The starting design was a nanobody (VHH) of 115 residues, modelled against an acylphosphatase from an unclassified Bdellovibrionales bacterium. Residues are numbered sequentially along each chain rather than by an antibody scheme.

Target sequence: MQCFKFVVSGRVQGVCFRASTVRFVTKTHLNIRGYVKNVSNGDVEVLAQGDSESLDVLHGWLKKGPPLAKVLSVKVVKIDSFCNYDDFKITY

Starting nanobody: QVQLVESGGGLVQAGGSLRLSCAASGFTSPIDVMAWYRQAPGKEREWVAAIYVSTGATKYADSVKGRFTISRDNAKNTVYLQMNSLKPEDTAVYYCYVYRDEEYWGQGTQVTVSA

Backbone model:
């Protein structure tokens, strides 16, 4: 189990990005826990705990996002501290 | 119009094999995930296996790991489930599942594994 933070930049807020991320993770049985939230600078932040294969799948999906989004970049940051989440949900 | 058509179900003895197929049609944009679920009588529908189209990654429920293999025809929107070493507890209706912005379900194909 690894923990990564994805910082998604572009036209990514106000386009159902957060809701679509939760649906993708939960409806498709990606074994990922953590959160997705809007950041004040206009980015979307995803904290994801999971196996490396699931994290790769999520990374690939985040490069596209939902139909109305225009993703310009996805930064990946490994989190060395303890990640212990029970679900995957939107946070504020 | 979206259609998911399953085939390959049937009756088989324990230890035997079956291969399920699902042809997906009517999608106007790329599919994100193809998967199989199953539902035994009196039980909740449960996830069996998934293939994530963007990476080709596969995942399996613990109860089927090492016995079942999900695969996809890259040129077609067709997903397969190779089921080996079948057990009576694998008896269920097997449903094709596709995710693209929302969930799509097939009608199901019966698999019956006799002792």

All structures and binding effects described here were computed, not measured.

The nanobody sat across a mostly helical surface of the target. From CDR1, Val33 touched the target's Phe24 and Thr28, and Asp32 formed a salt bridge with its Lys64. From CDR2, Tyr52 lay against the target's Thr28, Leu30 and Val57, while Lys59 reached its Asp51 and Ser54. CDR3 covered the target's Arg23, Phe24, Lys27, Thr28 and Pro67, chiefly through Tyr99. The framework residues Tyr37 and Trp47 met the target's loop residue His29. This design served as the initial running best.

## Candidate 1: D101N

D101N removed the charge from a CDR3 aspartate that rested against the target's Pro67. The mutation was predicted to be neutral, and the running best was unchanged. Asn101 kept the proline contact, which presumably did not depend on charge.

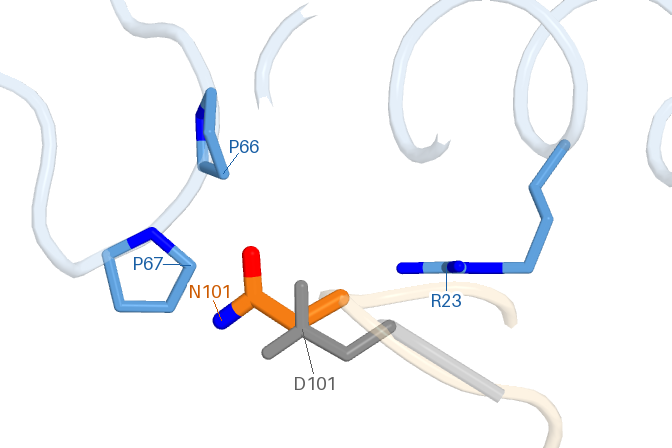
D101N near the target's Arg23, Pro66 and Pro67, with the old side chain in gray, the new one in orange and target residues in blue. Here and below, any dashes link polar atoms that lie close in one sampled model; the text goes by what most predictions agree on, which may be fewer bonds.

## Candidate 2: D32I + Y99F

D32I replaced the aspartate paired with the target's Lys64, and Y99F removed the hydroxyl from the ring touching its Arg23, Phe24, Lys27 and Thr28. Together they were computed to be unfavorable. The complex could not be modelled reliably, and the loss of the salt bridge could not be separated from that of the hydroxyl.

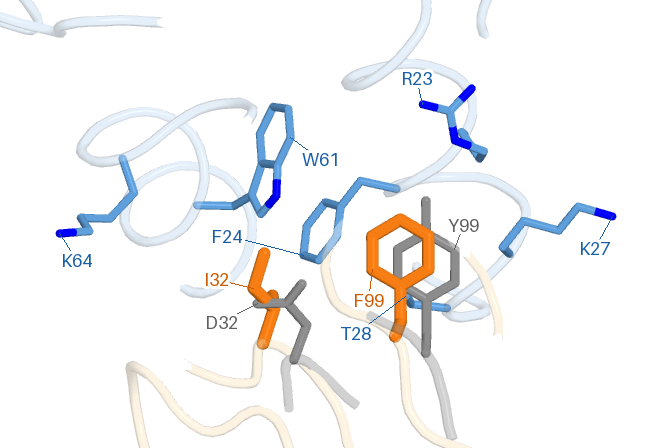
D32I + Y99F with the target's Arg23, Phe24, Lys27, Thr28, Trp61 and Lys64.

## Candidate 3: Y52R

In CDR2, Tyr52 hydrogen-bonded to the backbone of the target's Thr28 and His29 and lay against its Thr28, Leu30 and Val57. Y52R was predicted to be strongly deleterious, and no dependable binding mode emerged. A flexible, charged side chain was probably a poor substitute for a ring on this largely nonpolar patch.

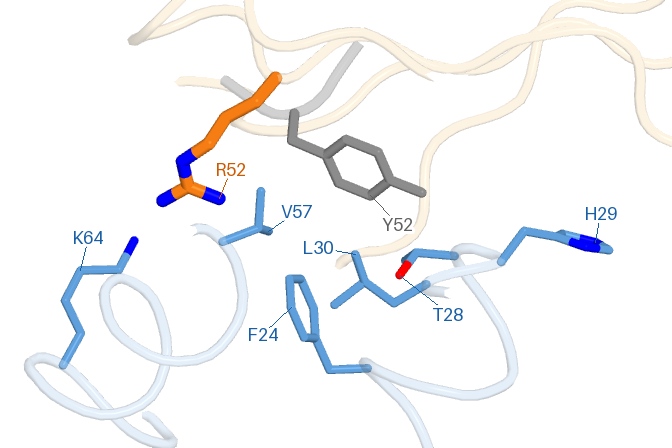
Y52R superimposed on the earlier design's pose, beside the target's Phe24, Thr28, His29, Leu30, Val57 and Lys64.

## Candidate 4: D101F

D101F put an aromatic ring in place of the aspartate beside the target's Pro67. The computed effect was neutral, so the starting design stayed the running best. Phe101 touched the target's Pro66 as well as Pro67, and the binder's Thr55 reached the target's Asp56. These added contacts brought no evident benefit, suggesting that position 101 was tolerant.

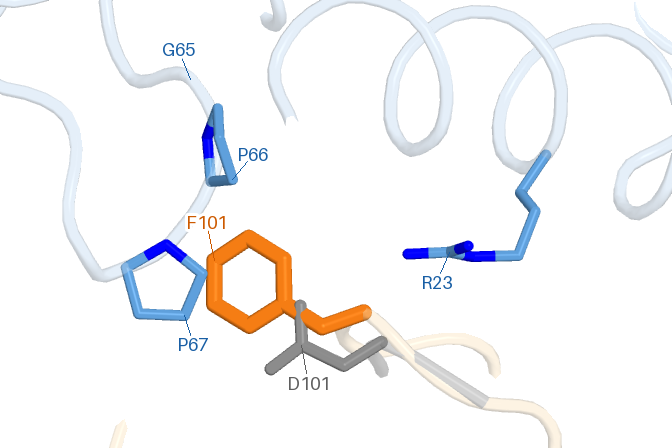
D101F with the target's Arg23, Gly65, Pro66 and Pro67.

## Candidate 5: Y99I

Y99I exchanged the CDR3 ring spanning the target's Arg23, Phe24, Lys27 and Thr28 for a branched aliphatic group. This candidate was expected to be a much weaker binder, and its placement was uncertain. Isoleucine probably lacked the reach and flat face to cover that stretch of helix.

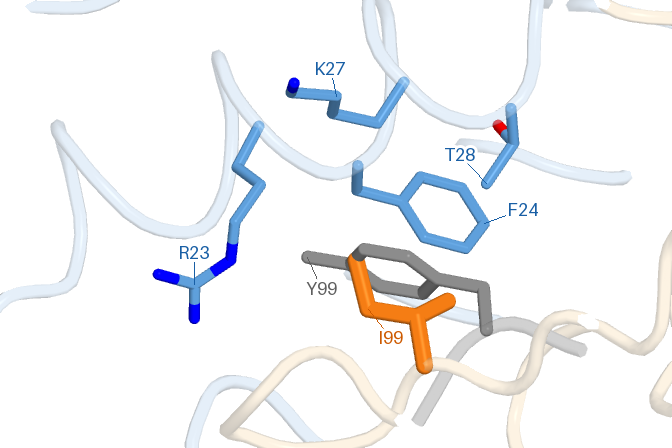
Y99I with the target's Arg23, Phe24, Lys27 and Thr28.

## Candidate 6: V33Y

V33Y enlarged the CDR1 residue that touched the target's Phe24 and Thr28. It was predicted to be beneficial, and the candidate became the running best. Tyr33 kept only the Thr28 contact. The binder's Thr55 gained the target's Asp56, and its Arg100 came near the like-charged target Lys64. The binder's Trp47 left the target's His29, and its Lys59 lost both partners. The larger ring may have seated the nanobody better, but the contacts alone did not explain the gain.

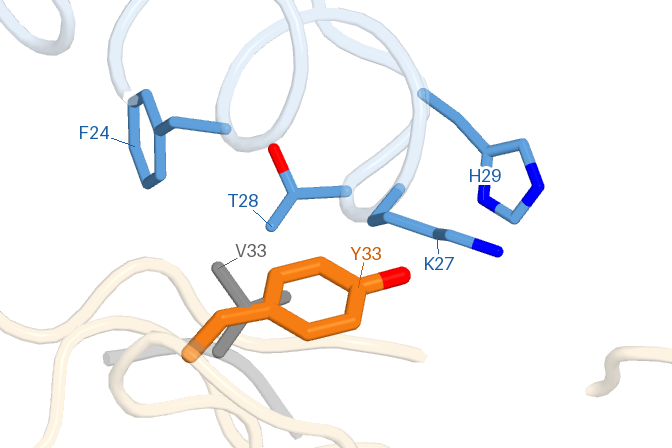
V33Y with the target's Phe24, Lys27, Thr28 and His29.

## Candidate 7: T55S

In the new running best, Thr55 of CDR2 lay against the target's Asp56 and Val57. Removing its methyl group through T55S was computed to be unfavorable. Ser55 only grazed the valine, which suggested that the methyl had supplied useful nonpolar contact.

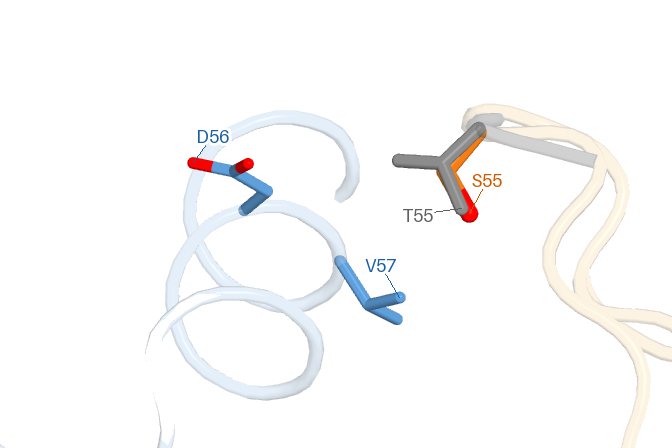
T55S with the target's Asp56 and Val57.

## Candidate 8: Y33I + D101L

Y33I removed the ring from the target's Thr28. D101L replaced an aspartate that now formed a salt bridge with the target's Arg23 besides touching Pro67. The pair was predicted to be strongly deleterious and gave no trustworthy model of the complex. The earlier tolerance at position 101 pointed toward Y33I, but that tolerance predated the salt bridge, so either mutation could have contributed.

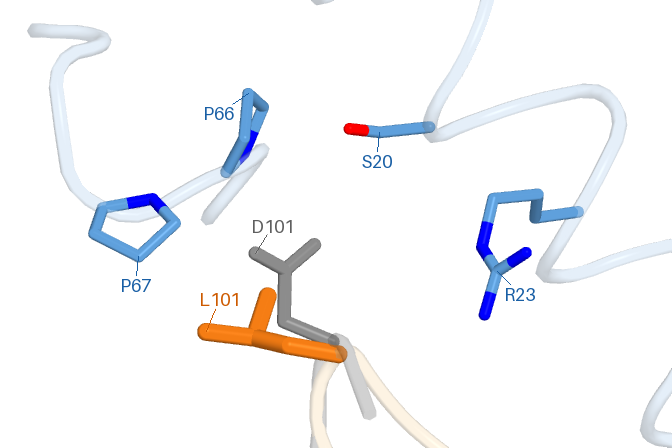
D101L with the target's Ser20, Arg23, Pro66 and Pro67.

## Candidate 9: E103Y

Glu103 of CDR3 lay along the target's Lys27 and formed a salt bridge with it. With E103Y, a much weaker binder was expected, and the docking became uncertain. Tyrosine cannot balance the lysine's charge, so the lost ion pair was a likely cause.

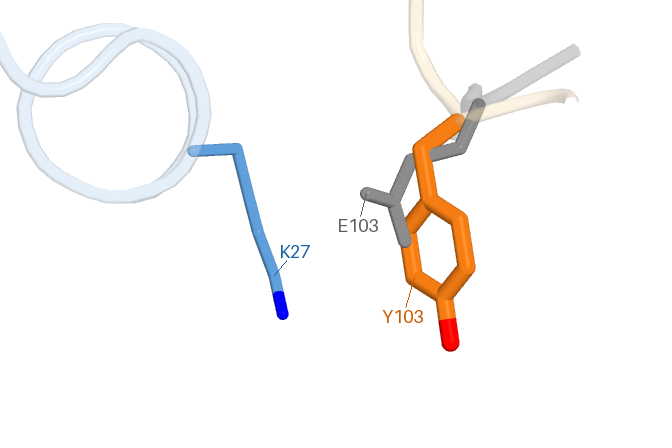
E103Y with the target's Lys27.

## Candidate 10: Y33P + R100K

Y33P put proline in place of the ring on the target's Thr28, while R100K shortened a CDR3 residue that touched the target's Pro67 and sat near its Lys64. The combination was computed to be highly unfavorable, and its orientation remained unresolved. Proline could have distorted CDR1 as well as removing the ring, although its effect was not isolated.

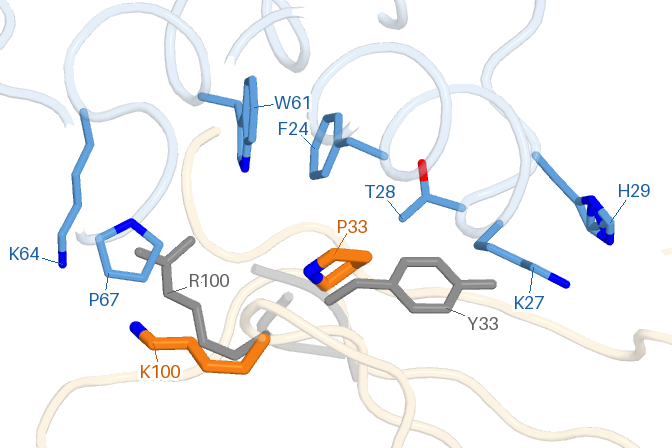
Y33P + R100K with the target's Phe24, Lys27, Thr28, His29, Trp61, Lys64 and Pro67.

## Candidate 11: S54H

S54H introduced an imidazole ring where the binder's Ser54, in CDR2, touched the target's Gly60. The prediction was deleterious. His54 still met the glycine but found no new partner. Glycine lets a neighbor approach the helix backbone closely, and the ring may have been too bulky for that approach.

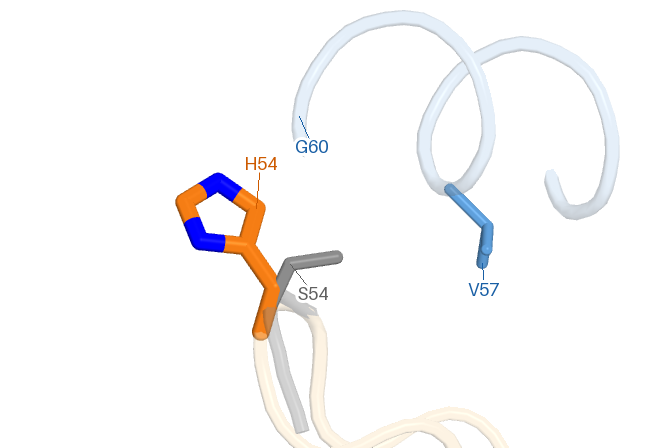
S54H with the target's Val57 and Gly60.

## Candidate 12: Y52R + T55I

Y52R replaced the ring on the target's Thr28, Leu30 and Val57, and T55I replaced the threonine on its Asp56 and Val57. A much weaker binder was expected from this pair. Arg52 kept the tyrosine's contacts and added a hydrogen bond to the target's Thr28, while Ile55 touched its Glu53 and Val57. The binder's Tyr33 and Trp47 engaged the target's His29, and its Tyr97 bonded to the Lys27 backbone, but its Asp32 lost the target's Phe24, Trp61 and Lys64. Since Y52R had been strongly deleterious in the earlier prediction, it was the likelier cause, despite its retained contacts.

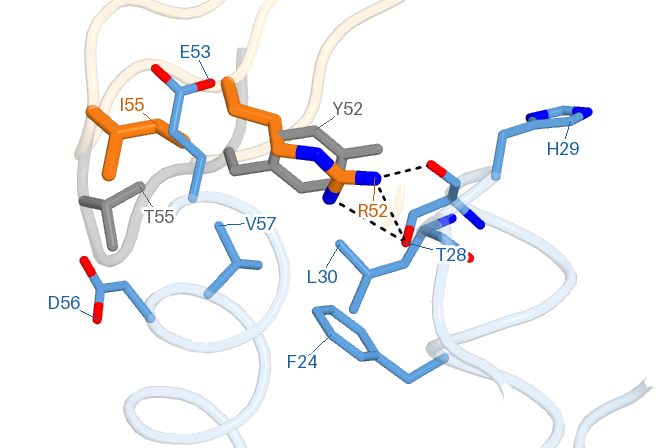
Y52R + T55I with the target's Phe24, Thr28, His29, Leu30, Glu53, Asp56 and Val57.

## Candidate 13: S54N + R100K

S54N lengthened the serine facing the target's Gly60, and R100K shortened the arginine beside its Lys64 and Pro67. The pair was computed to be favorable and was carried forward as the running best. Asn54 lightly brushed the target's Val57, Gly60 and Trp61. Lys100 lost the proline contact and remained near the like-charged lysine. The binder's Trp47 regained the target's His29, while its Asp32 left the target's Trp61. The contacts gave no clear explanation, and neither mutation could be credited alone.

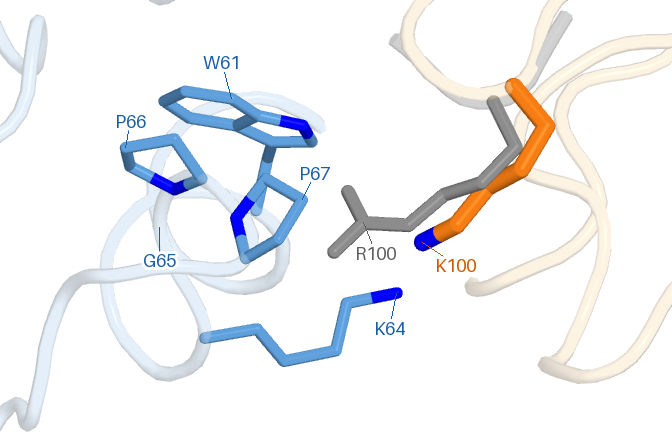
R100K with the target's Trp61, Lys64, Gly65, Pro66 and Pro67.

## Candidate 14: A57Y

A57Y placed a large ring at a CDR2 position where alanine had touched only the target's Glu53. The candidate was expected to be a stronger binder and became the running best. Tyr57 reached both Glu53 and Val57 of the target. A hydrogen bond to the target's His29 backbone passed from the binder's Tyr52 to its Lys59, and Trp47 again left that histidine. The ring probably covered helix surface that alanine had left open.

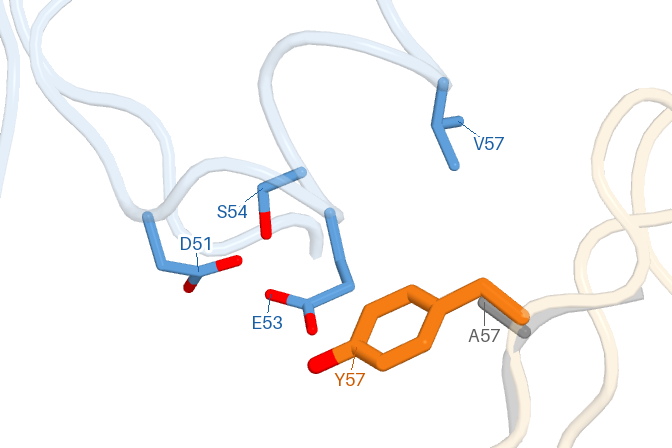
A57Y with the target's Asp51, Glu53, Ser54 and Val57.

## Candidate 15: Y52G

Y52G deleted the side chain that bonded to the target's Thr28 backbone and touched its Thr28, Leu30 and Val57. The mutation was predicted to be strongly deleterious, leaving no well-defined complex. Taken with the arginine variants, this suggested that the patch needed a rigid ring to fill it.

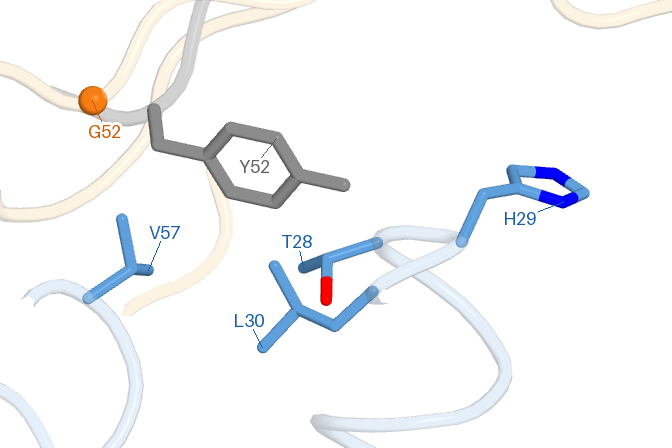
Y52G with the target's Thr28, His29, Leu30 and Val57.

## Candidate 16: N54W

In the running best, Asn54 hydrogen-bonded to the backbone of the target's Val57. N54W was computed to be highly unfavorable. Trp54 lost that bond and lay against the target's Lys64 instead. As with histidine, the ring was probably too large to sit close to the helix.

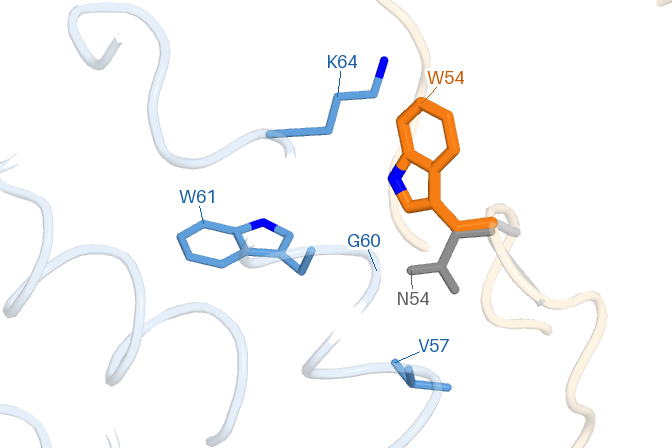
N54W with the target's Val57, Gly60, Trp61 and Lys64.

## The resulting design

The best design overall was candidate 14, carrying V33Y + S54N + A57Y + R100K. It was expected to be a much stronger binder than the start, and its interface was predicted with confidence.

Final nanobody: QVQLVESGGGLVQAGGSLRLSCAASGFTSPIDYMAWYRQAPGKEREWVAAIYVNTGYTKYADSVKGRFTISRDNAKNTVYLQMNSLKPEDTAVYYCYVYKDEEYWGQGTQVTVSA

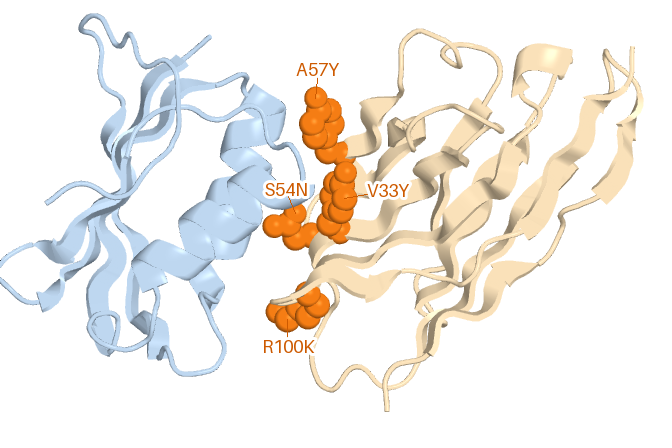
The final complex, with the target in pale blue, the binder in pale orange and the side chains that differ from the start as orange spheres.

## What the target asks of a binder

The predictions favored tyrosines around the target's Arg23 to Leu30 segment and the helix bearing its Val57. The binder's Tyr52 bridged these two surfaces, Tyr99 covered the Arg23 to Thr28 stretch, Tyr33 touched Thr28 and bonded to its backbone, and Tyr57 covered Glu53 and Val57. The binder's Tyr37, Lys59 and Tyr97 added hydrogen bonds to the target's His29 and Lys27 but were never varied.

Around these rings, the predictions favored an acid at binder position 103 to pair with the target's Lys27, threonine over serine at 55, and a compact polar residue at 54. Position 101 accepted asparagine or phenylalanine in the starting design, while the separate roles of positions 32 and 100 remained unresolved. The predictions argued against replacing the rings at 52 and 99 with smaller or charged residues, giving up the charge at 103, or placing a bulky ring at 54.